Interface mutations in a minibinder against an archaeal HTH-type transcriptional regulator

The starting design is a 77-residue minibinder that lays its first and third helices against a largely helical surface of the target, an archaeal HTH-type transcriptional regulator.

Target: MDPLEQEMLDFYRTAGRLQGVDDSLCTILGVLFLEPREIPMDELARKTGYSLASICNKIRIFEPAGLVKRIRKPGTKKVYLIAEKDVLKILRRGLILKQESVIKLAKERIPIILEKYKDKKLTQEQREKLKIIENYYKGMLKFEEIIKEILKKFDEAR

Starting design: GSSSSSSSSNSEALKEIAKIIVEVIRKRFKDSKSDEDKKQVEQIIDQIVKDLSSNPFFSSFKLMKNLDKLMAILAKS

Modelled complex:
Amino acid sequence: MDPLEQEMLDFYRTAGRLQGVDDSLCTILGVLFLEPREIPMDELARKTGYSLASICNKIRIFEPAGLVKRIRKPGTKKVYLIAEKDVLKILRRGLILKQESVIKLAKERIPIILEKYKDKKLTQEQREKLKIIENYYKGMLKFEEIIKEILKKFDEAR
Amino acid sequence: GSSSSSSSSNSEALKEIAKIIVEVIRKRFKDSKSDEDKKQVEQIIDQIVKDLSSNPFFSSFKLMKNLDKLMAILAKS
Repeated sequence: MDPLEQEMLDFYRTAGRLQGVDDSLCTILGVLFLEPREIPMDELARKTGYSLASICNKIRIFEPAGLVKRIRKPGTKKVYLIAEKDVLKILRRGLILKQESVIKLAKERIPIILEKYKDKKLTQEQREKLKIIENYYKGMLKFEEIIKEILKKFDEAR
Repeated sequence: GSSSSSSSSNSEALKEIAKIIVEVIRKRFKDSKSDEDKKQVEQIIDQIVKDLSSNPFFSSFKLMKNLDKLMAILAKS
């Protein structure tokens, strides 16, 4: 690892610690972000000193968040990794992920729960819990409108 | 088309992104009934701007965390 790369990683590790971010996450993402081209996952393990299993676990967090991409190359079964360097793409993917994961799940499940209990005799405690669930769902739908508007404006700014 | 705004740096892109996000959030919460909620929303906005301006590696995680705080405000009755 060259001296410039080491100095920048020390900075990012220190910044991460001041903000309570895990050292392995900072190190792995920092190395990937500084790499100008894709690198093999085994080389990333060698550079960072983490096991290949630990690298794989972190990539499972980074990839859905749009921080890292997997690349396959002809002639090898190695997995190559490259960090996304375009901040707008990273942020856009993160907003889409919220939309397609938690919000989508809530829209599939919470109306069914509300319907199941709408005509049942409920205790006062149960009625209060149902109101909390209903308010959560209404809030989530309003939150989705905010996400949609941000994404629309991101697309208009391109 | 006009203007491929080539991003000259991630710092400039992050400033423009912050303006968009703040504009949308303020518009959506403009007529909030609770003074406490208005105060909380402005604190979240200030943190979003600070995070996007000062920490490009972690900007996405921090933004998503602050957006979750807005969702929590919207979920109150």

Binder helix 1 runs along target Val87, Leu88 and Leu91 and the stretch from Ile146 to Phe154. Helix 3 reaches from target Tyr12 and Phe33, past Lys98, to Tyr136 and Phe143. All structures and effects come from comparing computed predictions, and none is measured. Each candidate is made from the parent, the best design up to that point.

The first candidate combines Phe58Leu, Met71Gly and Ser77Asn. In helix 3, Phe58 rests on target Val21 and Cys26, and Met71 on target Tyr136, Met140 and Phe143, while terminal Ser77 grazes target Asn135. In this binder, the mutations reduce predicted binding and are dropped. Leu58 meets target Ala15 instead, Gly71 keeps only glancing contacts, and Asn77 has no stable partner. Lost aromatic packing or a helix loosened by glycine could be responsible.

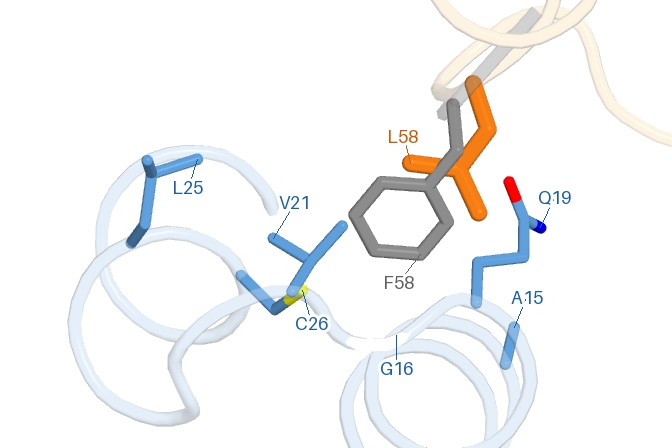
Phe58Leu, with the old side chain in gray, the new in orange, and target residues including Ala15, Val21 and Cys26 in blue. Here and below, any dashes link polar atoms that lie close in one sampled model; the discussion ignores those that don't recur across predictions.

The second carries Glu23Trp, Asn55Asp and Leu67Met. Glu23 in helix 1 brushes target Lys153, loop residue Asn55 hydrogen-bonds to target Gln19, and Leu67 in helix 3 contacts target Phe143. The predicted binding verdict is steady, so the parent stays. Trp23 lies against Lys153, Met67 keeps Phe143, and Asp55 loses the hydrogen bond, which appears either dispensable or offset by the new packing.

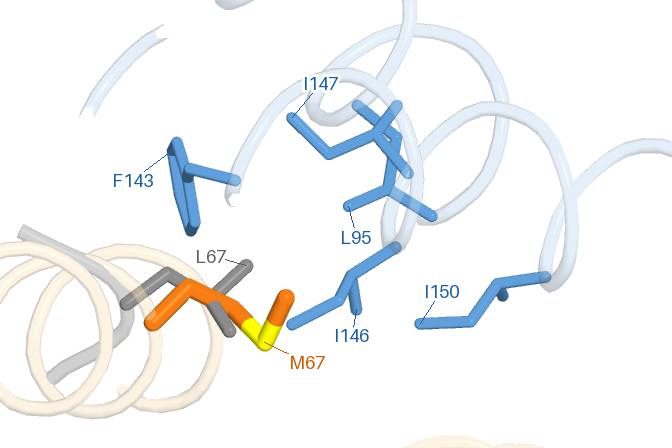
Leu67Met beside target Leu95, Phe143 and Ile146.

Next come Phe58His, Ser59Ala and Asp68Ile, all in helix 3. Phe58 contacts target Val21 and Cys26, Ser59 skims target Leu91, and Asp68 forms a salt bridge with target Lys98. By the model's reckoning, this variant is a far weaker binder than the parent. His58 shifts to target Ala15, Ala59 sits much as serine did, and Ile68 cannot pair with the lysine's charge. Losing both the salt bridge and a hydrophobic ring is a plausible cause, though their shares cannot be separated.

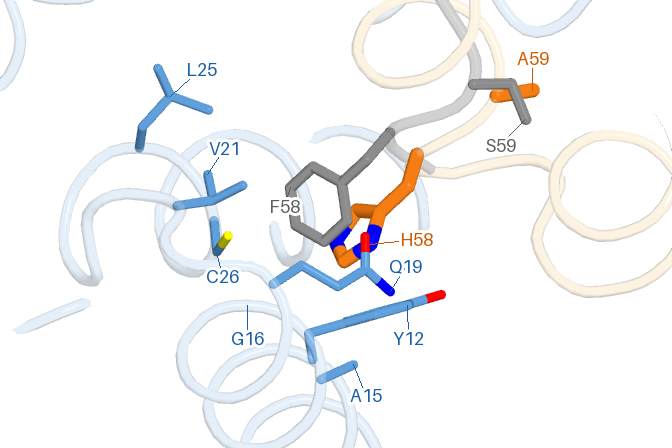
Phe58His and Ser59Ala with target Ala15, Val21 and Cys26.

Met71Ala and Ala75Ser alter the end of helix 3, where Met71 covers target Tyr136, Met140 and Phe143 and Ala75 lightly meets target Asn135, Tyr136 and Gly139. The pair does not appreciably alter predicted binding and is not kept. Ala71 still contacts Phe143, and Ser75 remains peripheral. The full reach of methionine seems unnecessary, at least when its replacement favors a helix.

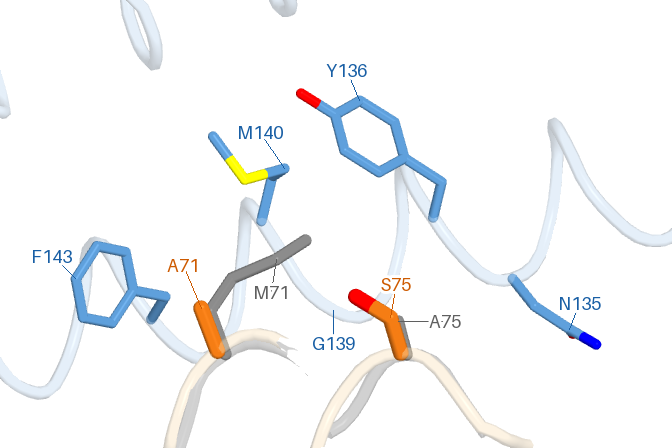
Met71Ala and Ala75Ser facing target Tyr136, Met140 and Phe143.

The fifth candidate makes Phe57Met, Phe61Tyr and Met64His in helix 3. Phe57 sits on target Tyr12 and Phe33, Phe61 on target Leu67, and Met64 on target Gly94, Leu95 and Lys98. Computed binding holds steady, and the parent stays. Met57 keeps its partners and adds target Leu29 and Gly30, His64 occupies the methionine's site, and Tyr61 only grazes target Leu25. Preserved packing at 57 and 64 may explain the tolerance.

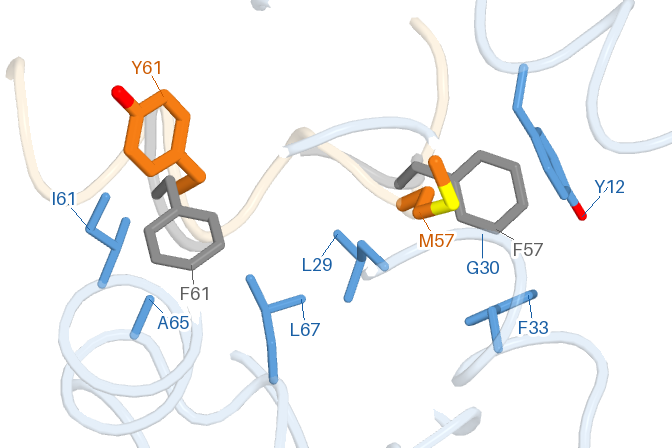
Phe57Met and Phe61Tyr among target Tyr12, Leu29, Phe33 and Leu67.

Ile20Lys, Phe29Leu and Ala75Val follow. In helix 1, Ile20 contacts target Lys153 and Phe154 and Phe29 just reaches target Ile146, while Ala75 in helix 3 skims target Tyr136 and Gly139. The model rates this variant about as good a binder as the parent, which is retained. Leu29 and Val75 settle more closely on those neighbors, but Lys20 gives up Phe154, so small gains and losses may cancel.

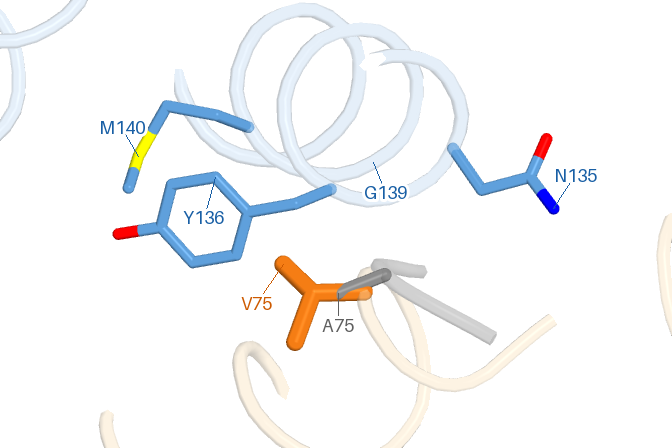
Ala75Val near target Asn135, Tyr136 and Gly139.

The seventh candidate has Glu23Asp, Phe29Asn and Phe61Leu. Glu23 and Phe29 make marginal contact with target Lys153 and Ile146 respectively, and Phe61 leans on target Leu67. In this binder, the set leaves predicted binding about the same and is not adopted. Asp23 and Asn29 disengage, while Leu61 touches target Leu25 and Leu67. The two helix 1 contacts seem to matter little, and position 61 apparently needs no ring.

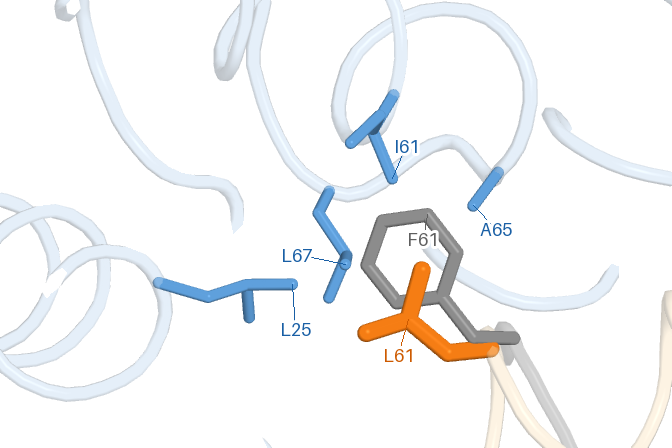
Phe61Leu with target Leu25, Ala65 and Leu67.

Glu23Asp is then paired with Met71Gly, replacing the glutamate near target Lys153 and the methionine over target Tyr136, Met140 and Phe143. Predicted binding worsens, and the pair is discarded. Asp23 makes no lasting contact, and Gly71 only skims target Gly139 and Phe143. Since Glu23Asp is tolerated in the preceding candidate, glycine is the likelier cause. Unlike alanine, it has no methyl group to offer Phe143 and tends to destabilize helices.

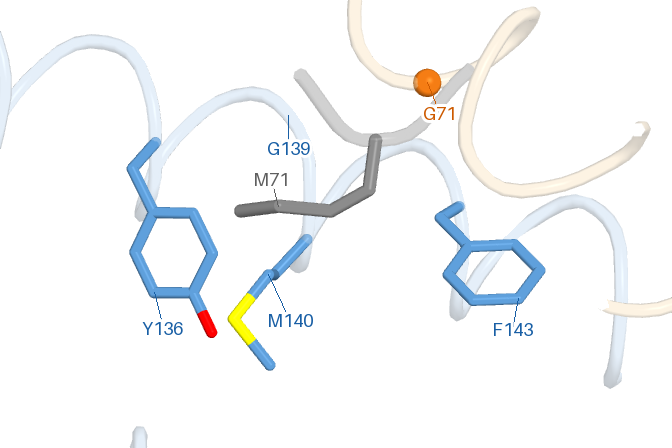
Met71Gly opposite target Tyr136, Gly139, Met140 and Phe143.

The ninth candidate joins Glu23Asp, again beside target Lys153, to Met64Lys, where methionine lies across target Gly94, Leu95 and Lys98. By the model's reckoning, it binds more weakly than the parent. Asp23 again disengages, and Lys64 places a positive charge close to target Lys98. Repulsion in place of packing is the likely reason, consistent with the tolerance for largely neutral histidine here.

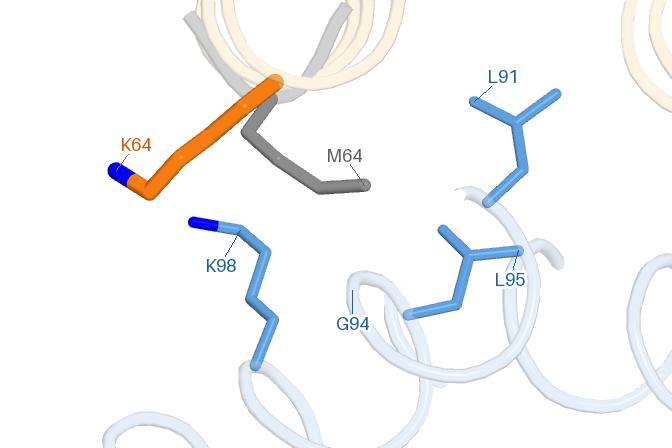
Met64Lys beside target Gly94, Leu95 and Lys98.

Glu23His, Phe29His and Phe57Tyr come together next. Glu23 and Phe29 brush target Lys153 and Ile146, and Phe57 rests on target Tyr12 and Phe33. The combination reduces modelled binding and is dropped. His23 lies against Lys153, and His29 loses contact. Tyr57 keeps Phe33 but leaves Tyr12 for target Leu67, Ala83, Glu84 and Ile90, hydrogen-bonding to the Glu84 backbone. Its hydroxyl may draw the ring from a better seat, although the histidines could also contribute.

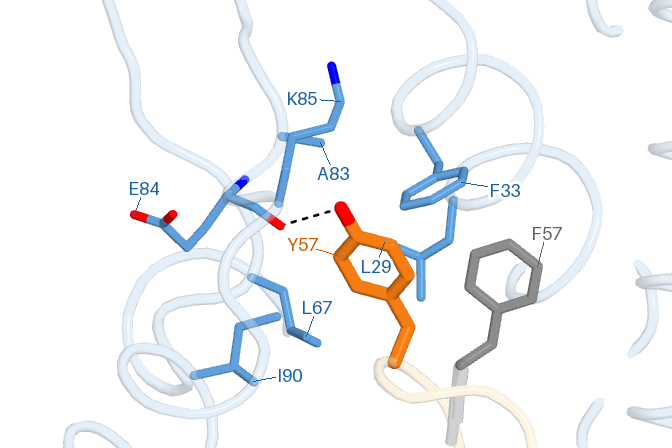
Phe57Tyr among target Phe33, Leu67, Glu84 and Ile90.

The eleventh candidate carries Val24Ile and Lys62Leu. Val24 in helix 1 nestles among target Ile146, Glu149, Ile150 and Lys153, and Lys62 in helix 3 just reaches target Gln19. The computed binding verdict is steady, leaving the parent in place. Leu62 rests on Gln19, whereas Ile24 retains only Glu149 and Ile150. The mutations may each be neutral or may offset one another.

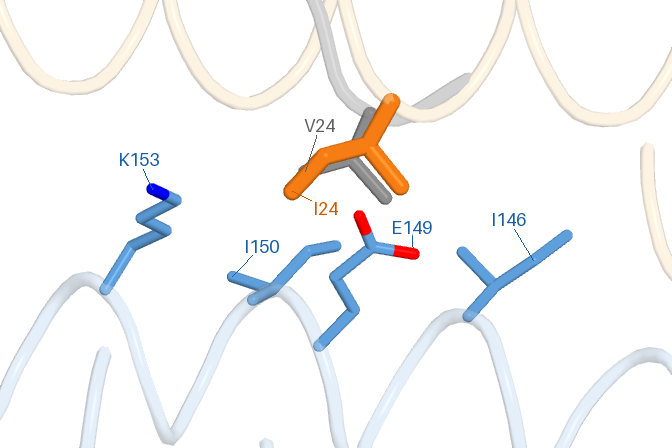
Val24Ile against target Ile146, Glu149, Ile150 and Lys153.

Asn55Asp, Ser60Asp and Met71Phe form the twelfth. Asn55 hydrogen-bonds to target Gln19, Ser60 in helix 3 grazes target Ile90 and Leu91, and Met71 covers target Tyr136, Met140 and Phe143. The variant is expected to bind about as well as the parent and is not kept. Asp55 loses the bond, Asp60 contacts Ile90, and Phe71 adds target Gly139 to the methionine's partners. That site seems to accept bulk without clearly rewarding it.

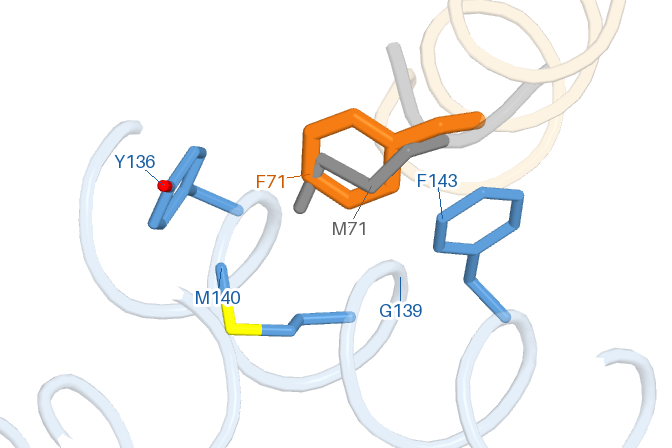
Met71Phe with target Tyr136, Gly139, Met140 and Phe143.

The next candidate makes Val24Thr, Arg28His and Phe61Ile. Val24 and Arg28 in helix 1 share target Ile146, with Val24 also reaching target Glu149, Ile150 and Lys153, and Phe61 meets target Leu67. Predicted binding is essentially unaltered, and the parent stays. Thr24 keeps all but Lys153, and His28 contacts target Glu145 and Ile146 and hydrogen-bonds to Glu149. Ile61 has no stable partner, suggesting that position 61 contributes little or that His28 compensates.

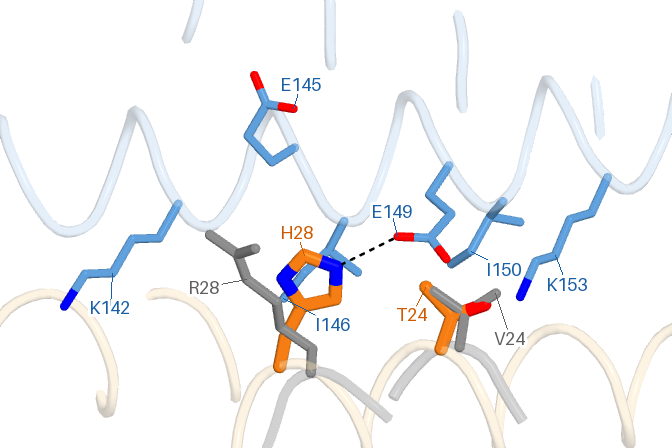
Val24Thr and Arg28His along target Glu145, Ile146, Glu149 and Ile150.

Ser54Glu, Asn55Gly and Lys62Leu follow. Ser54, at the end of helix 2, has no lasting target contact, while Asn55 hydrogen-bonds to target Gln19 and Lys62 brushes it. Predicted binding improves, and this candidate becomes the parent. Neither Glu54 nor Gly55 engages the target, but Leu62 lies on Gln19. Elsewhere, binder Asn10 gains a hydrogen bond to the backbone of target Val87, binder Pro56 meets that valine, and binder Phe58 reaches target Tyr12. Lys62Leu brings no gain alongside Val24Ile, so glycine may help by letting the loop settle differently, but no mutation is isolated.

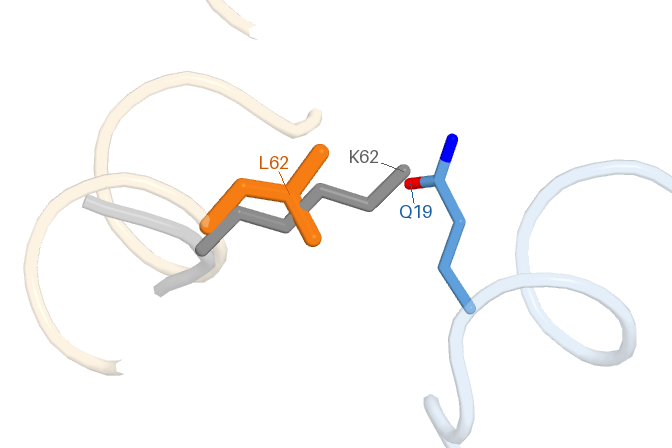
Lys62Leu beside target Gln19.

On this parent, the next candidate adds Ser7Phe and Leu67Met. Ser7, in the N-terminal loop, has no stable partner, and binder Leu67 contacts target Phe143. By the model's reckoning, the variant is a stronger binder, and both mutations are carried forward. Phe7 lies on target Leu88 and Ala157, binder Ser6 hydrogen-bonds to the Ala157 backbone, and Met67 spans target Leu95 and Phe143. The ring plausibly anchors a loose tail on a hydrophobic patch. Leu67Met gives no net gain in the second candidate, but its added reach here may also count.

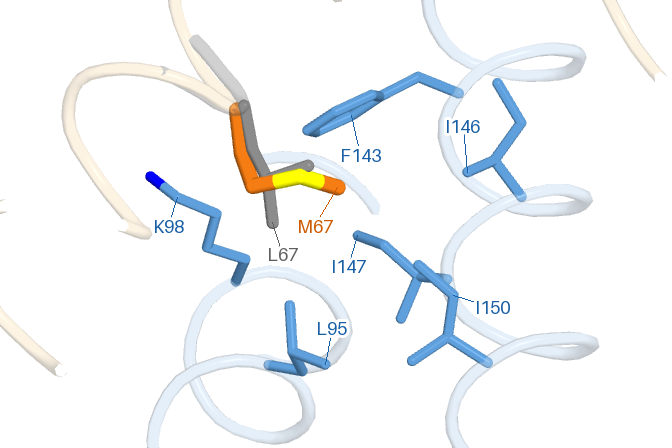
Leu67Met among target Leu95, Lys98, Phe143 and Ile147.

Ile21Val, Met71Ala and Ser77Asn are then combined. Ile21 in helix 1 contacts target Ile150 and Phe154, Met71 covers target Tyr136, Met140 and Phe143, and Ser77 grazes target Asn135. In this binder, they leave predicted binding about the same and are not kept. Val21 retains only Ile150, Ala71 only Phe143, and Asn77 stays marginal. Smaller nonpolar side chains apparently preserve enough packing.

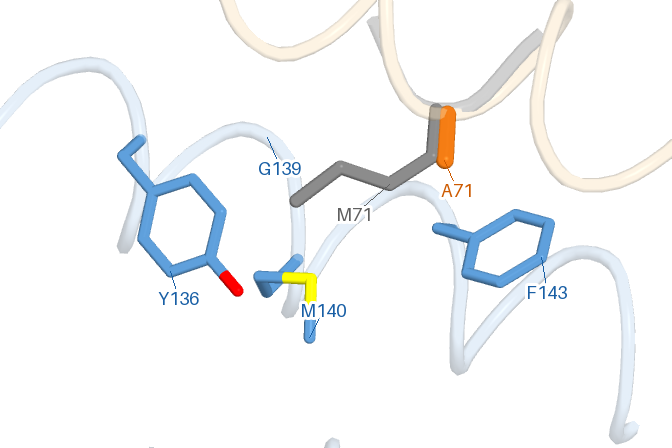
Met71Ala facing target Tyr136, Met140 and Phe143.

The best design overall is the fifteenth candidate, which carries Ser7Phe, Ser54Glu, Asn55Gly, Lys62Leu and Leu67Met. It is predicted to bind better than the starting design, and its interface is modelled with confidence.

Final design: GSSSSSFSSNSEALKEIAKIIVEVIRKRFKDSKSDEDKKQVEQIIDQIVKDLSEGPFFSSFLLMKNMDKLMAILAKS

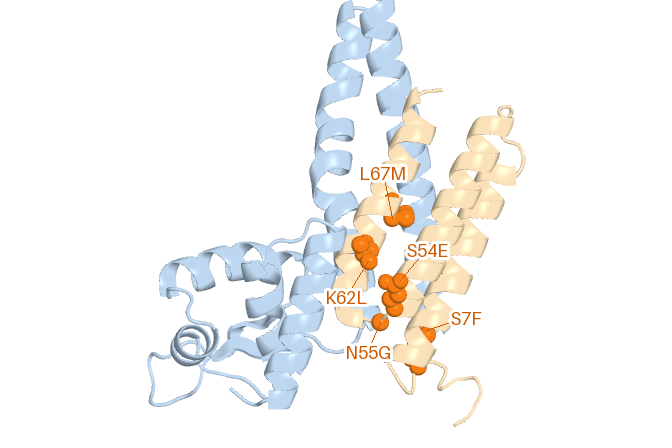
The final complex, with the target in pale blue, the binder in pale orange, and side chains that differ from the start as orange spheres.

The predictions favor a broad hydrophobic face edged with complementary charges. In binder helix 1, Ile17, Ile20, Ile21 and Val24 cover the surface around target Ile150 and Phe154, while Lys27 and Arg28 pair with target Glu149. In helix 3, the favored pattern is phenylalanine or methionine at 57, phenylalanine at 58, an uncharged residue at 64, and aspartate at 68 opposite target Lys98. Binder position 61 is permissive, and 71 accepts alanine, methionine or phenylalanine. The predicted gains come as sets: binder Glu54 and Gly55 with a leucine at 62 against target Gln19, and an aromatic residue at 7 with methionine at 67.

The predictions argue against glycine at binder position 71 and a positive charge at 64. Less certainly, because other mutations accompany them, they also disfavor leucine or histidine at 58, tyrosine at 57, and loss of the salt bridge at 68.